# Editing a nanobody against a Salmonella pilus biosynthesis protein

The target was the toxin co-regulated pilus biosynthesis Q family protein of Salmonella enterica.

Target sequence: MSTPTPQLTGTPVKALSSGPEWKAAAGITLQESLTAWAEKADCPNGGHWIVIWQTPVDYLVEAPLTFRGSFESALDQVFDLYRPAEKRLYAEASRAQCLVSVTGRPVDR

Starting nanobody, numbered sequentially: QVQLVESGGGLVQPGRSLRLSCAASGYVSIIGKRAWYRQAPGKQRELVASINSDGIPYYADSVKGRFTISRDNGKNTVYLQMNSLKPEDTAVYYCNVGIADYWGQGTQVTVSS

Predicted complex (target, then binder):
Amino acid sequence: MSTPTPQLTGTPVKALSSGPEWKAAAGITLQESLTAWAEKADCPNGGHWIVIWQTPVDYLVEAPLTFRGSFESALDQVFDLYRPAEKRLYAEASRAQCLVSVTGRPVDR
Amino acid sequence: QVQLVESGGGLVQPGRSLRLSCAASGYVSIIGKRAWYRQAPGKQRELVASINSDGIPYYADSVKGRFTISRDNGKNTVYLQMNSLKPEDTAVYYCNVGIADYWGQGTQVTVSS
């Protein structure tokens, strides 16, 4: 893997900071954080997203987290961050139902 | 339920191009990063390219400048345009949806004189 190209210095380019911010406060669980995000996230099919937590696994956010982008991109980022956790979390989503289902197992192949 | 189906693989000469497609079957809400991985015989599966929900791509160094990932959200399909193919690109290519851990069955790409 080559080294990533650093951002320009001197006169900063703002194009990397696009879309809303999604913050998870230290001391709040991941489930609580994602539920709060969903309440503020417009769903393409109308209304707001709803998170359904279908696993006993949850994590306390140990330090403040900030992600940028659409709600869907923020979900990508947080699930990527927690991918190395001992009990991995997975998600499936339905834009038609505006529903994100969080599980402790991948869908069987 | 959800099935990812890759297509577009084949046997080609070095320097030629192929375009892989990964379509999701059924009623599928494809949320999350889509990715292409590849696995050559005797090697570990490696990430080739990914594209997040906002359309921002990532590429492994070995394919930068030659491969382009794109997605068509209306068709729940992701593409990998592979130009200037090399024998080292020979592998089974798999598509993946990261947050759900869905995998396709793979499509063979063989680059040989």
């Amino acid at each position: 893997m080559s080294t990533p190209t650093p951002q320009l210095t001197g006169t900063p380019v703002k194009a990397l900071s696009s879309g809303p911010e999604w913050k998870a406060a230290a001391g709040i669980t991941l489930q609580e954080s994602l539920t709060a995000w969903a309440e503020k996230a417009d769903c393409p099919n109308g209304g707001h997203w709803i998170v359904i937590w279908q696993t006993p696994v949850d994590y306390l956010v140990e330090a403040p987290l900030t992600f940028r982008g659409s709600f869907e991109s923020a979900l990508d980022q947080v699930f990527d961050l927690y991918r190395p956790a001992e009990k991995r979390l997975y998600a499936e989503a339905s834009r038609a139902q505006c529903l994100v289902s969080v599980t402790g197992r991948p869908v069987d192949r | 339920q959800v099935q990812l189906v890759e297509s577009g693989g084949g046997l080609v000469q070095p320097g030629r191009s192929l375009r892989l497609s990964c379509a999701a079957s059924g009623y599928v809400s494809i949320i999350g990063k889509r990715a292409w991985y590849r696995q050559a015989p005797g090697k570990q599966r490696e990430l080739v390219a990914s594209i997040n929900s906002d359309g921002i791509p990532y590429y492994a160094d070995s394919v930068k400048g030659r491969f382009t990932i794109s997605r068509d959200n209306g068709k729940n399909t992701v593409y990998l345009q592979m130009n200037s193919l090399k024998p080292e690109d020979t592998a089974v290519y798999y598509c993946n949806v990261g947050i759900a851990d869905y995998w396709g069955q793979g499509t063979q790409v063989t680059v040989s004189s």

All structures and changes in binding described here were computed, and none was measured.

## Ser29→Asp and Tyr102→Arg

In CDR1, Ser29 only grazed target Ala93, Ser94 and Arg95. In CDR3, Tyr102 hydrogen-bonded to target Glu92 and lay against Val107. Together, the edits were predicted to be beneficial, and this mutant became the template. Asp29 rested against target Arg95, while Arg102 formed salt bridges with target Glu92 and Asp108. Complementary charge probably helped, though neither edit was tested alone.

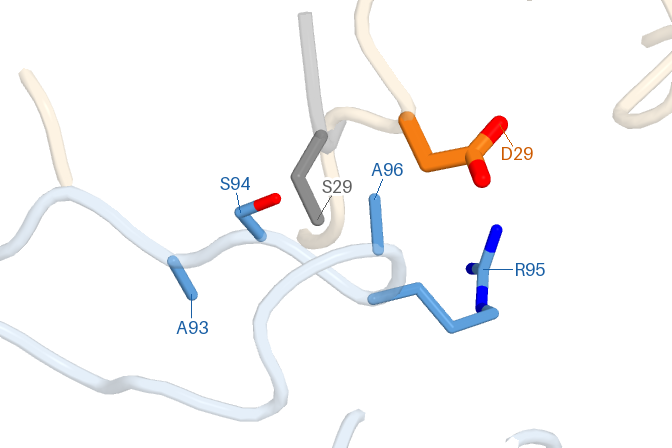
Ser29→Asp near target Ala93 to Ala96, with the old side chain gray, the new one orange and target residues blue. The close-ups each come from a single predicted structure, whose polar contacts are dashed; the text follows the consensus of the predictions, so the two can differ.

## Ile31→Met and Asp54→Gly

Ile31 in CDR1 packed against target Trp49, Glu72, Ala93 and Arg95, and Asp54 in CDR2 hydrogen-bonded to target Ser70. Predicted affinity was far lower, and the mutant could not be placed reliably on the target. Glycine cannot make aspartate's side-chain bonds, but the flexible methionine may also have contributed.

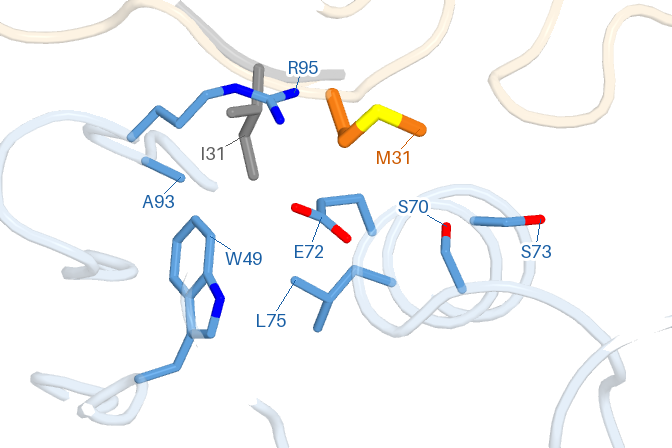
Ile31→Met amid target Trp49, Glu72, Ala93 and Arg95.

## Asp101→Trp

Asp101 in CDR3 touched target Tyr90 and Pro106 and paired with Arg109. The edit was predicted to be neutral and was not kept. Tryptophan lay against target Arg83 and Tyr90, so its broad ring may have compensated for the lost salt bridge.

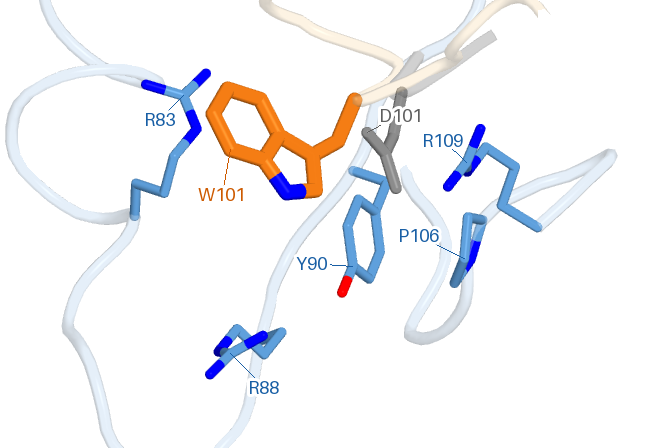
Asp101→Trp with target Arg83, Arg88, Tyr90, Pro106 and Arg109.

## Ile56→Val

Ile56 in CDR2 had no persistent contact with the target. Predicted affinity was essentially unchanged, and the template stood. Valine made no lasting contact either, suggesting that this position contributed little.

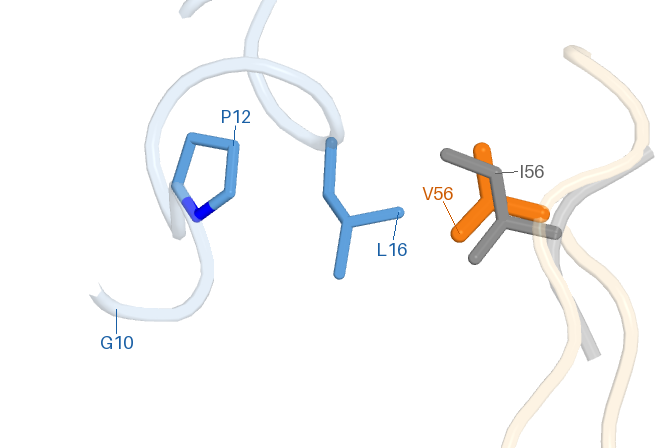
Ile56→Val with target Gly10, Pro12 and Leu16.

## Ala100→Ser

Ala100 in CDR3 made a backbone-to-backbone hydrogen bond with target Ala91 and touched Glu92. Serine was predicted to boost binding and entered the template. It preserved both contacts, and binder Asp54 gained a hydrogen bond to target Ser73. A small polar group may suit the acidic neighbour, although no new bond from Ser100 explained the gain.

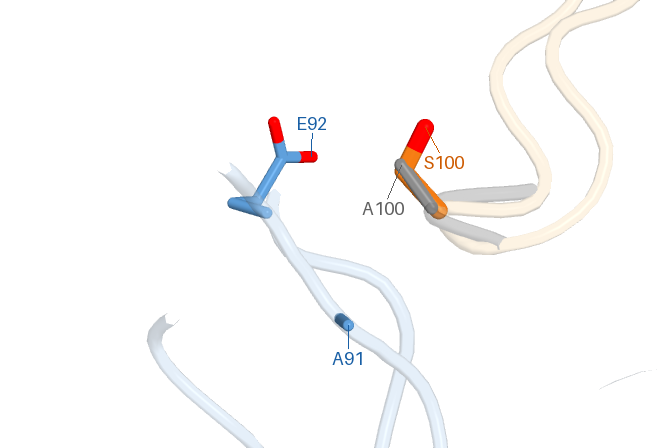
Ala100→Ser beside target Ala91 and Glu92.

## Ile31→Leu and Arg102→Tyr

Ile31 sat against target Glu72, Ala93 and Arg95, while Arg102 paired with target Glu92 and Asp108. The modelled interface deteriorated sharply. Leu31 additionally reached target Trp49 and Ser94, but Tyr102 offered only a hydrogen bond to target Glu92. Losing the salt bridges was a plausible cause, though leucine's shape could also have mattered.

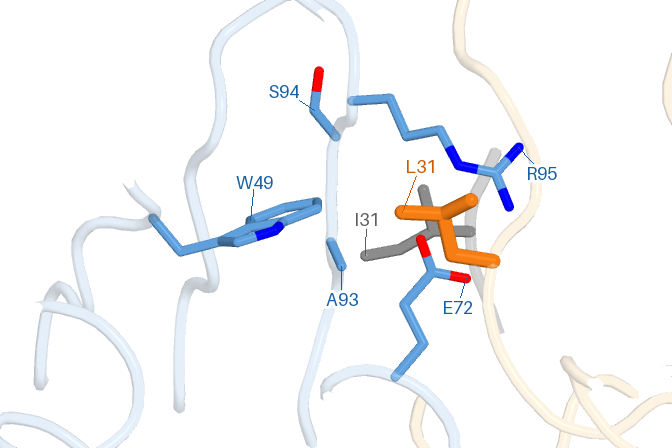
Ile31→Leu among target Trp49, Glu72, Ala93, Ser94 and Arg95.

## Asp101→Leu

In this template, Asp101 rested on target Tyr90 and Pro106. The mutant was predicted to bind much worse. Leucine touched target Arg83 and Tyr90, as tryptophan had, while binder Gly98 switched its backbone bond from target Arg88 to Arg83 and binder Asp54 lost target Ser73. Perhaps this arginine-rich patch accepts an acid or an aromatic face more readily than an aliphatic group.

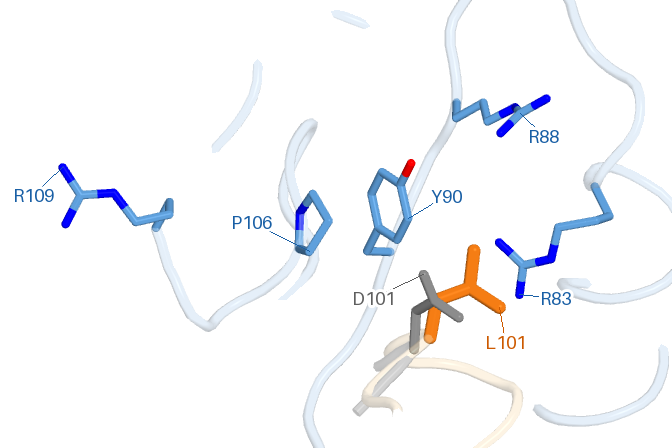
Asp101→Leu near target Arg83, Arg88, Tyr90, Pro106 and Arg109.

## Ile31→Val and Ile99→Asp

Ile31 contacted target Glu72, Ala93 and Arg95. Ile99 in CDR3 packed against target Phe79 and Ala91, also bonding to the Ala91 backbone. The pair was predicted to be strongly deleterious, and no dependable binding arrangement emerged. Placing a charge against a nonpolar surface is costly, which made Asp99 the likelier cause.

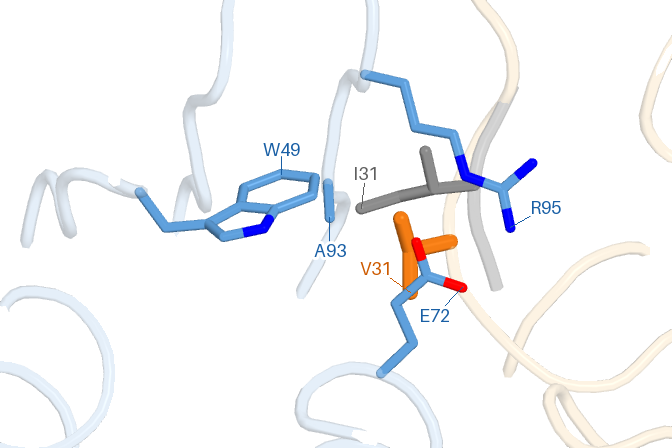
Ile31→Val with target Trp49, Glu72, Ala93 and Arg95.

## Ser53→Asp and Asp101→Asn

Ser53 in CDR2 touched target Glu72 and hydrogen-bonded to Asp76, and Asp101 lay on target Tyr90 and Pro106. Predicted affinity was much lower. Asp53 brought a negative charge close to target Asp76, Asn101 retained only target Tyr90, and binder Arg102 lost its pairing with target Asp108. Repulsion from the acidic helix seemed likely, but neutralising position 101 may have added to the cost.

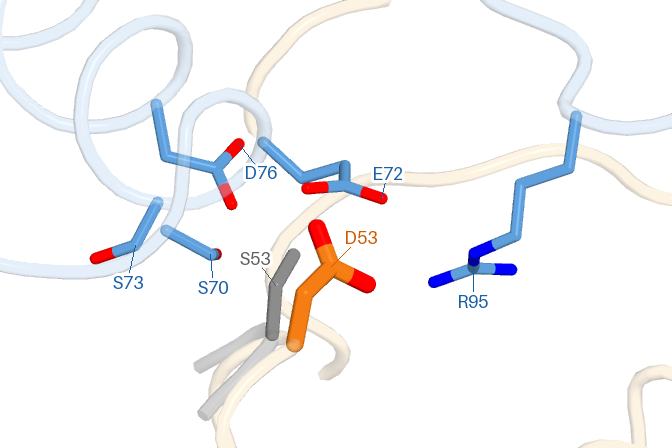
Ser53→Asp near target Ser70, Glu72, Ser73, Asp76 and Arg95.

## Ile31→Val

Ile31 still packed against target Glu72, Ala93 and Arg95. With this edit alone, the modelled interface improved, and Val31 joined the template. Valine touched the same residues, so the contacts did not explain the gain, though a smaller branched side chain may have fitted more easily. The result also pointed to Asp99 as the liability in the earlier pair.

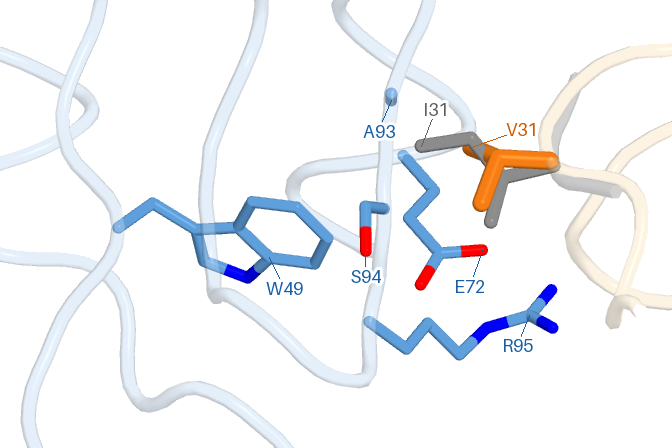
Ile31→Val among target Trp49, Glu72, Ala93, Ser94 and Arg95.

## Lys33→Glu

Lys33 in CDR1 lay along target Asp76, bonded to it through its own backbone, and formed a salt bridge with target Asp80. The charge reversal was predicted to diminish binding greatly. Of these contacts, glutamate kept only the backbone bond, and the two aspartates probably repelled it.

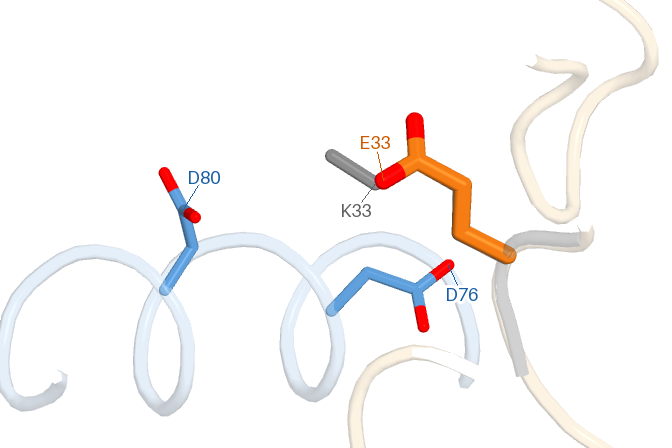
Lys33→Glu facing target Asp76 and Asp80.

## Asp29→Arg and Asp54→Gly

Asp29 now formed a salt bridge with target Arg95, and Asp54 hydrogen-bonded to target Ser70 and Ser73. This mutant was predicted to bind far worse, and its position on the target was uncertain. Arg29 would face a like charge and Gly54 would forfeit side-chain bonds, so either could have been responsible.

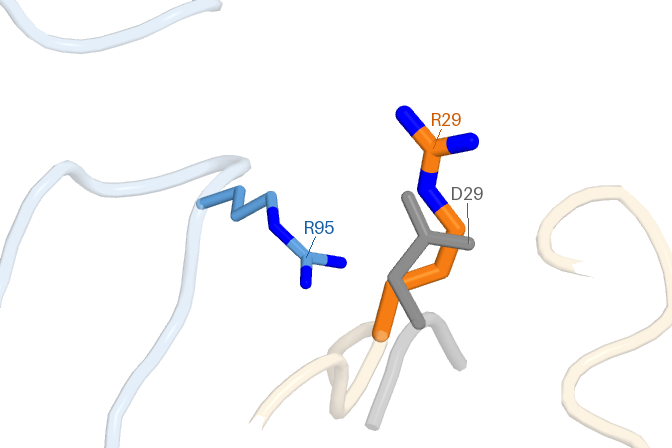
Asp29→Arg near target Arg95, with the mutant laid onto the template's pose.

## Asp29→His and Ile99→Leu

Asp29 paired with target Arg95, while Ile99 packed against target Phe79 and Ala91. The combination was predicted to be highly deleterious. His29 replaced the salt bridge with a hydrogen bond, and Leu99 kept its contacts and reached target Leu75. However, binder Val31 lost target Arg95, and binder Lys33 and Ser53 loosened their hold on target Asp76. The lost charge, the altered branching or both may have shifted the loops.

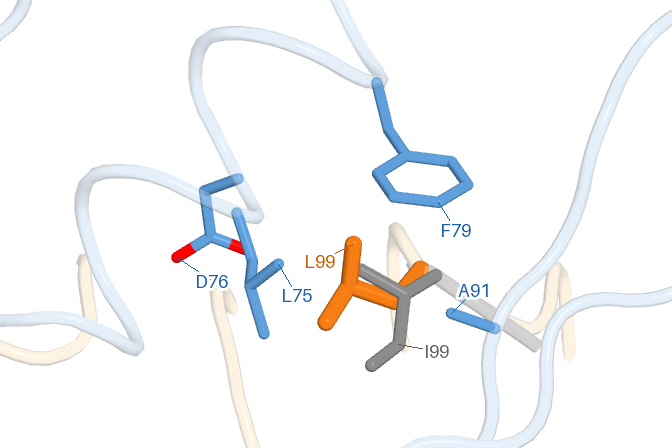
Ile99→Leu with target Leu75, Asp76, Phe79 and Ala91.

## Ser100→Thr

Ser100 bonded to the backbone of target Ala91 and touched Glu92. Predicted affinity was lower with threonine. Both contacts persisted, although binder Ser53 no longer packed against target Ser73. The extra methyl group may have been awkward here, but the contacts showed no clear cause.

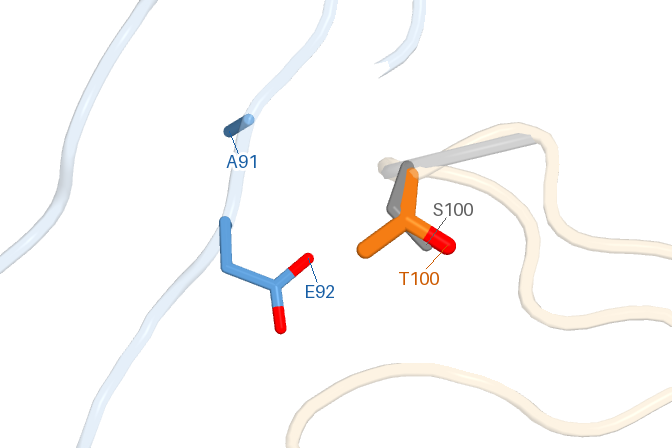
Ser100→Thr beside target Ala91 and Glu92.

## Lys33→Tyr

Lys33 engaged target Asp76 and Asp80. This edit was predicted to be neutral, so lysine stayed. Tyrosine retained the Asp76 contacts, hydrogen-bonded to Asp80 and reached target Pro12 and Val13. Binder framework residues Tyr37 and Gln44 also met the target's N-terminal segment. These additions may have offset the missing salt bridge.

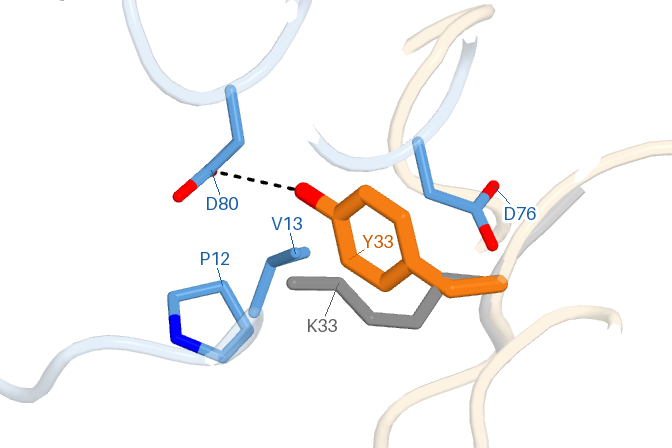
Lys33→Tyr with target Pro12, Val13, Asp76 and Asp80, the old binder laid onto the new pose.

## Ile99→Thr

Ile99 combined packing on target Phe79 and Ala91 with a backbone bond to Ala91. The modelled interface deteriorated severely. Threonine kept that bond and added another to the Ala91 backbone, but the packing vanished. Extra polar bonding apparently could not replace the nonpolar fit.

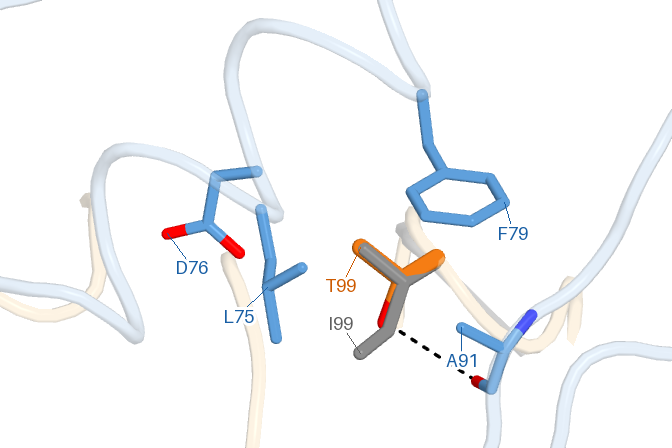
Ile99→Thr near target Leu75, Asp76, Phe79 and Ala91.

## Ile99→Ala

The template's Ile99 again lay against target Phe79 and Ala91. Alanine was predicted to diminish binding substantially. It still touched both residues and kept the backbone bond, but a methyl group presumably covered too little of this surface.

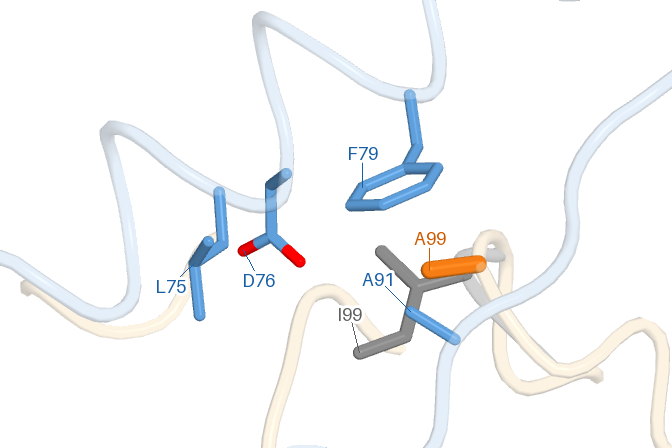
Ile99→Ala with target Leu75, Asp76, Phe79 and Ala91.

## Gly32→Ser

Gly32 in CDR1 only brushed target Asp76. The mutant was predicted to bind much worse. Serine's contact was equally faint, but binder Asp29 traded its salt bridge for bonds to the backbone of target Arg95 and Ala96, and binder Ser53 lost its backbone bond to target Asp76. Glycine may have permitted a loop shape that serine disturbed.

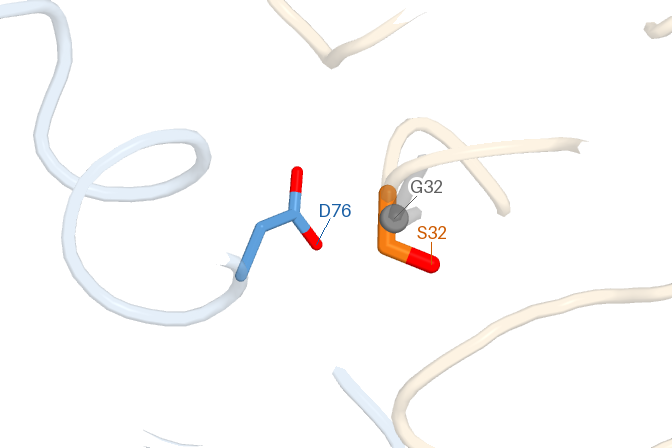
Gly32→Ser near target Asp76.

## Val31→Leu and Ile99→Val

Val31 touched target Glu72, Ala93 and Arg95, and Ile99 touched target Phe79 and Ala91. Predicted affinity was far lower. Leu31 added target Trp49 and Ser94, and Val99 kept the same partners, yet binder Asp29 lost its salt bridge and binder Lys33 and Ser53 lost packing on the target helix. Crowding at 31, underfilling at 99 or both may have unsettled the fit.

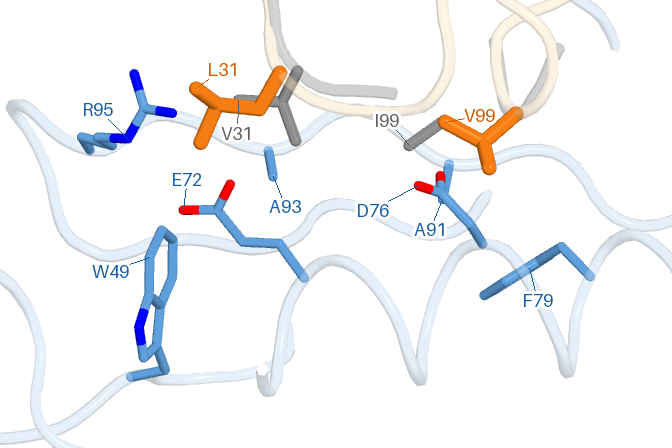
Val31→Leu and Ile99→Val with target Trp49, Glu72, Asp76, Phe79, Ala91, Ala93 and Arg95.

## The final design and what the target wants

The best design carried Ser29→Asp, Ile31→Val, Ala100→Ser and Tyr102→Arg. It was predicted to bind far better than the starting nanobody, with a confidently modelled interface.

Final sequence: QVQLVESGGGLVQPGRSLRLSCAASGYVDIVGKRAWYRQAPGKQRELVASINSDGIPYYADSVKGRFTISRDNGKNTVYLQMNSLKPEDTAVYYCNVGISDRWGQGTQVTVSS

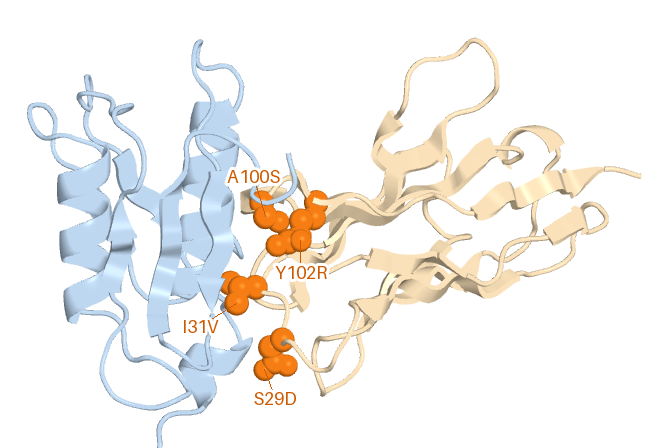
The final complex, with the target pale blue, the binder pale orange and the side chains changed from the start as orange spheres.

The predictions favor a nonpolar anchor surrounded by matched charges. Binder position 99 preferred isoleucine against target Phe79 and Ala91, with the backbones of 99 and 100 bonded to the target strand at Ala91. Small residues suited the nearby positions: valine at 31, glycine at 32 and serine at 100.

Along the target's acidic helix, the predictions favor binder Lys33 or Tyr33 facing Asp76 and Asp80. They also support keeping binder Ser53 against target Asp76, Asp54 against target Ser70 and Ser73, Asp29 against target Arg95, and Arg102 against target Glu92, although these four positions were only changed in pairs. Binder Asp101 ended up paired with target Arg88 and Arg109, and tryptophan was tolerated there in an earlier template.

The predictions argue against acids facing target Asp76 and Asp80, small or polar residues at binder position 99, leucine at 101, serine at 32 and threonine at 100. Reaching more target residues was not in itself a sign of better predicted binding.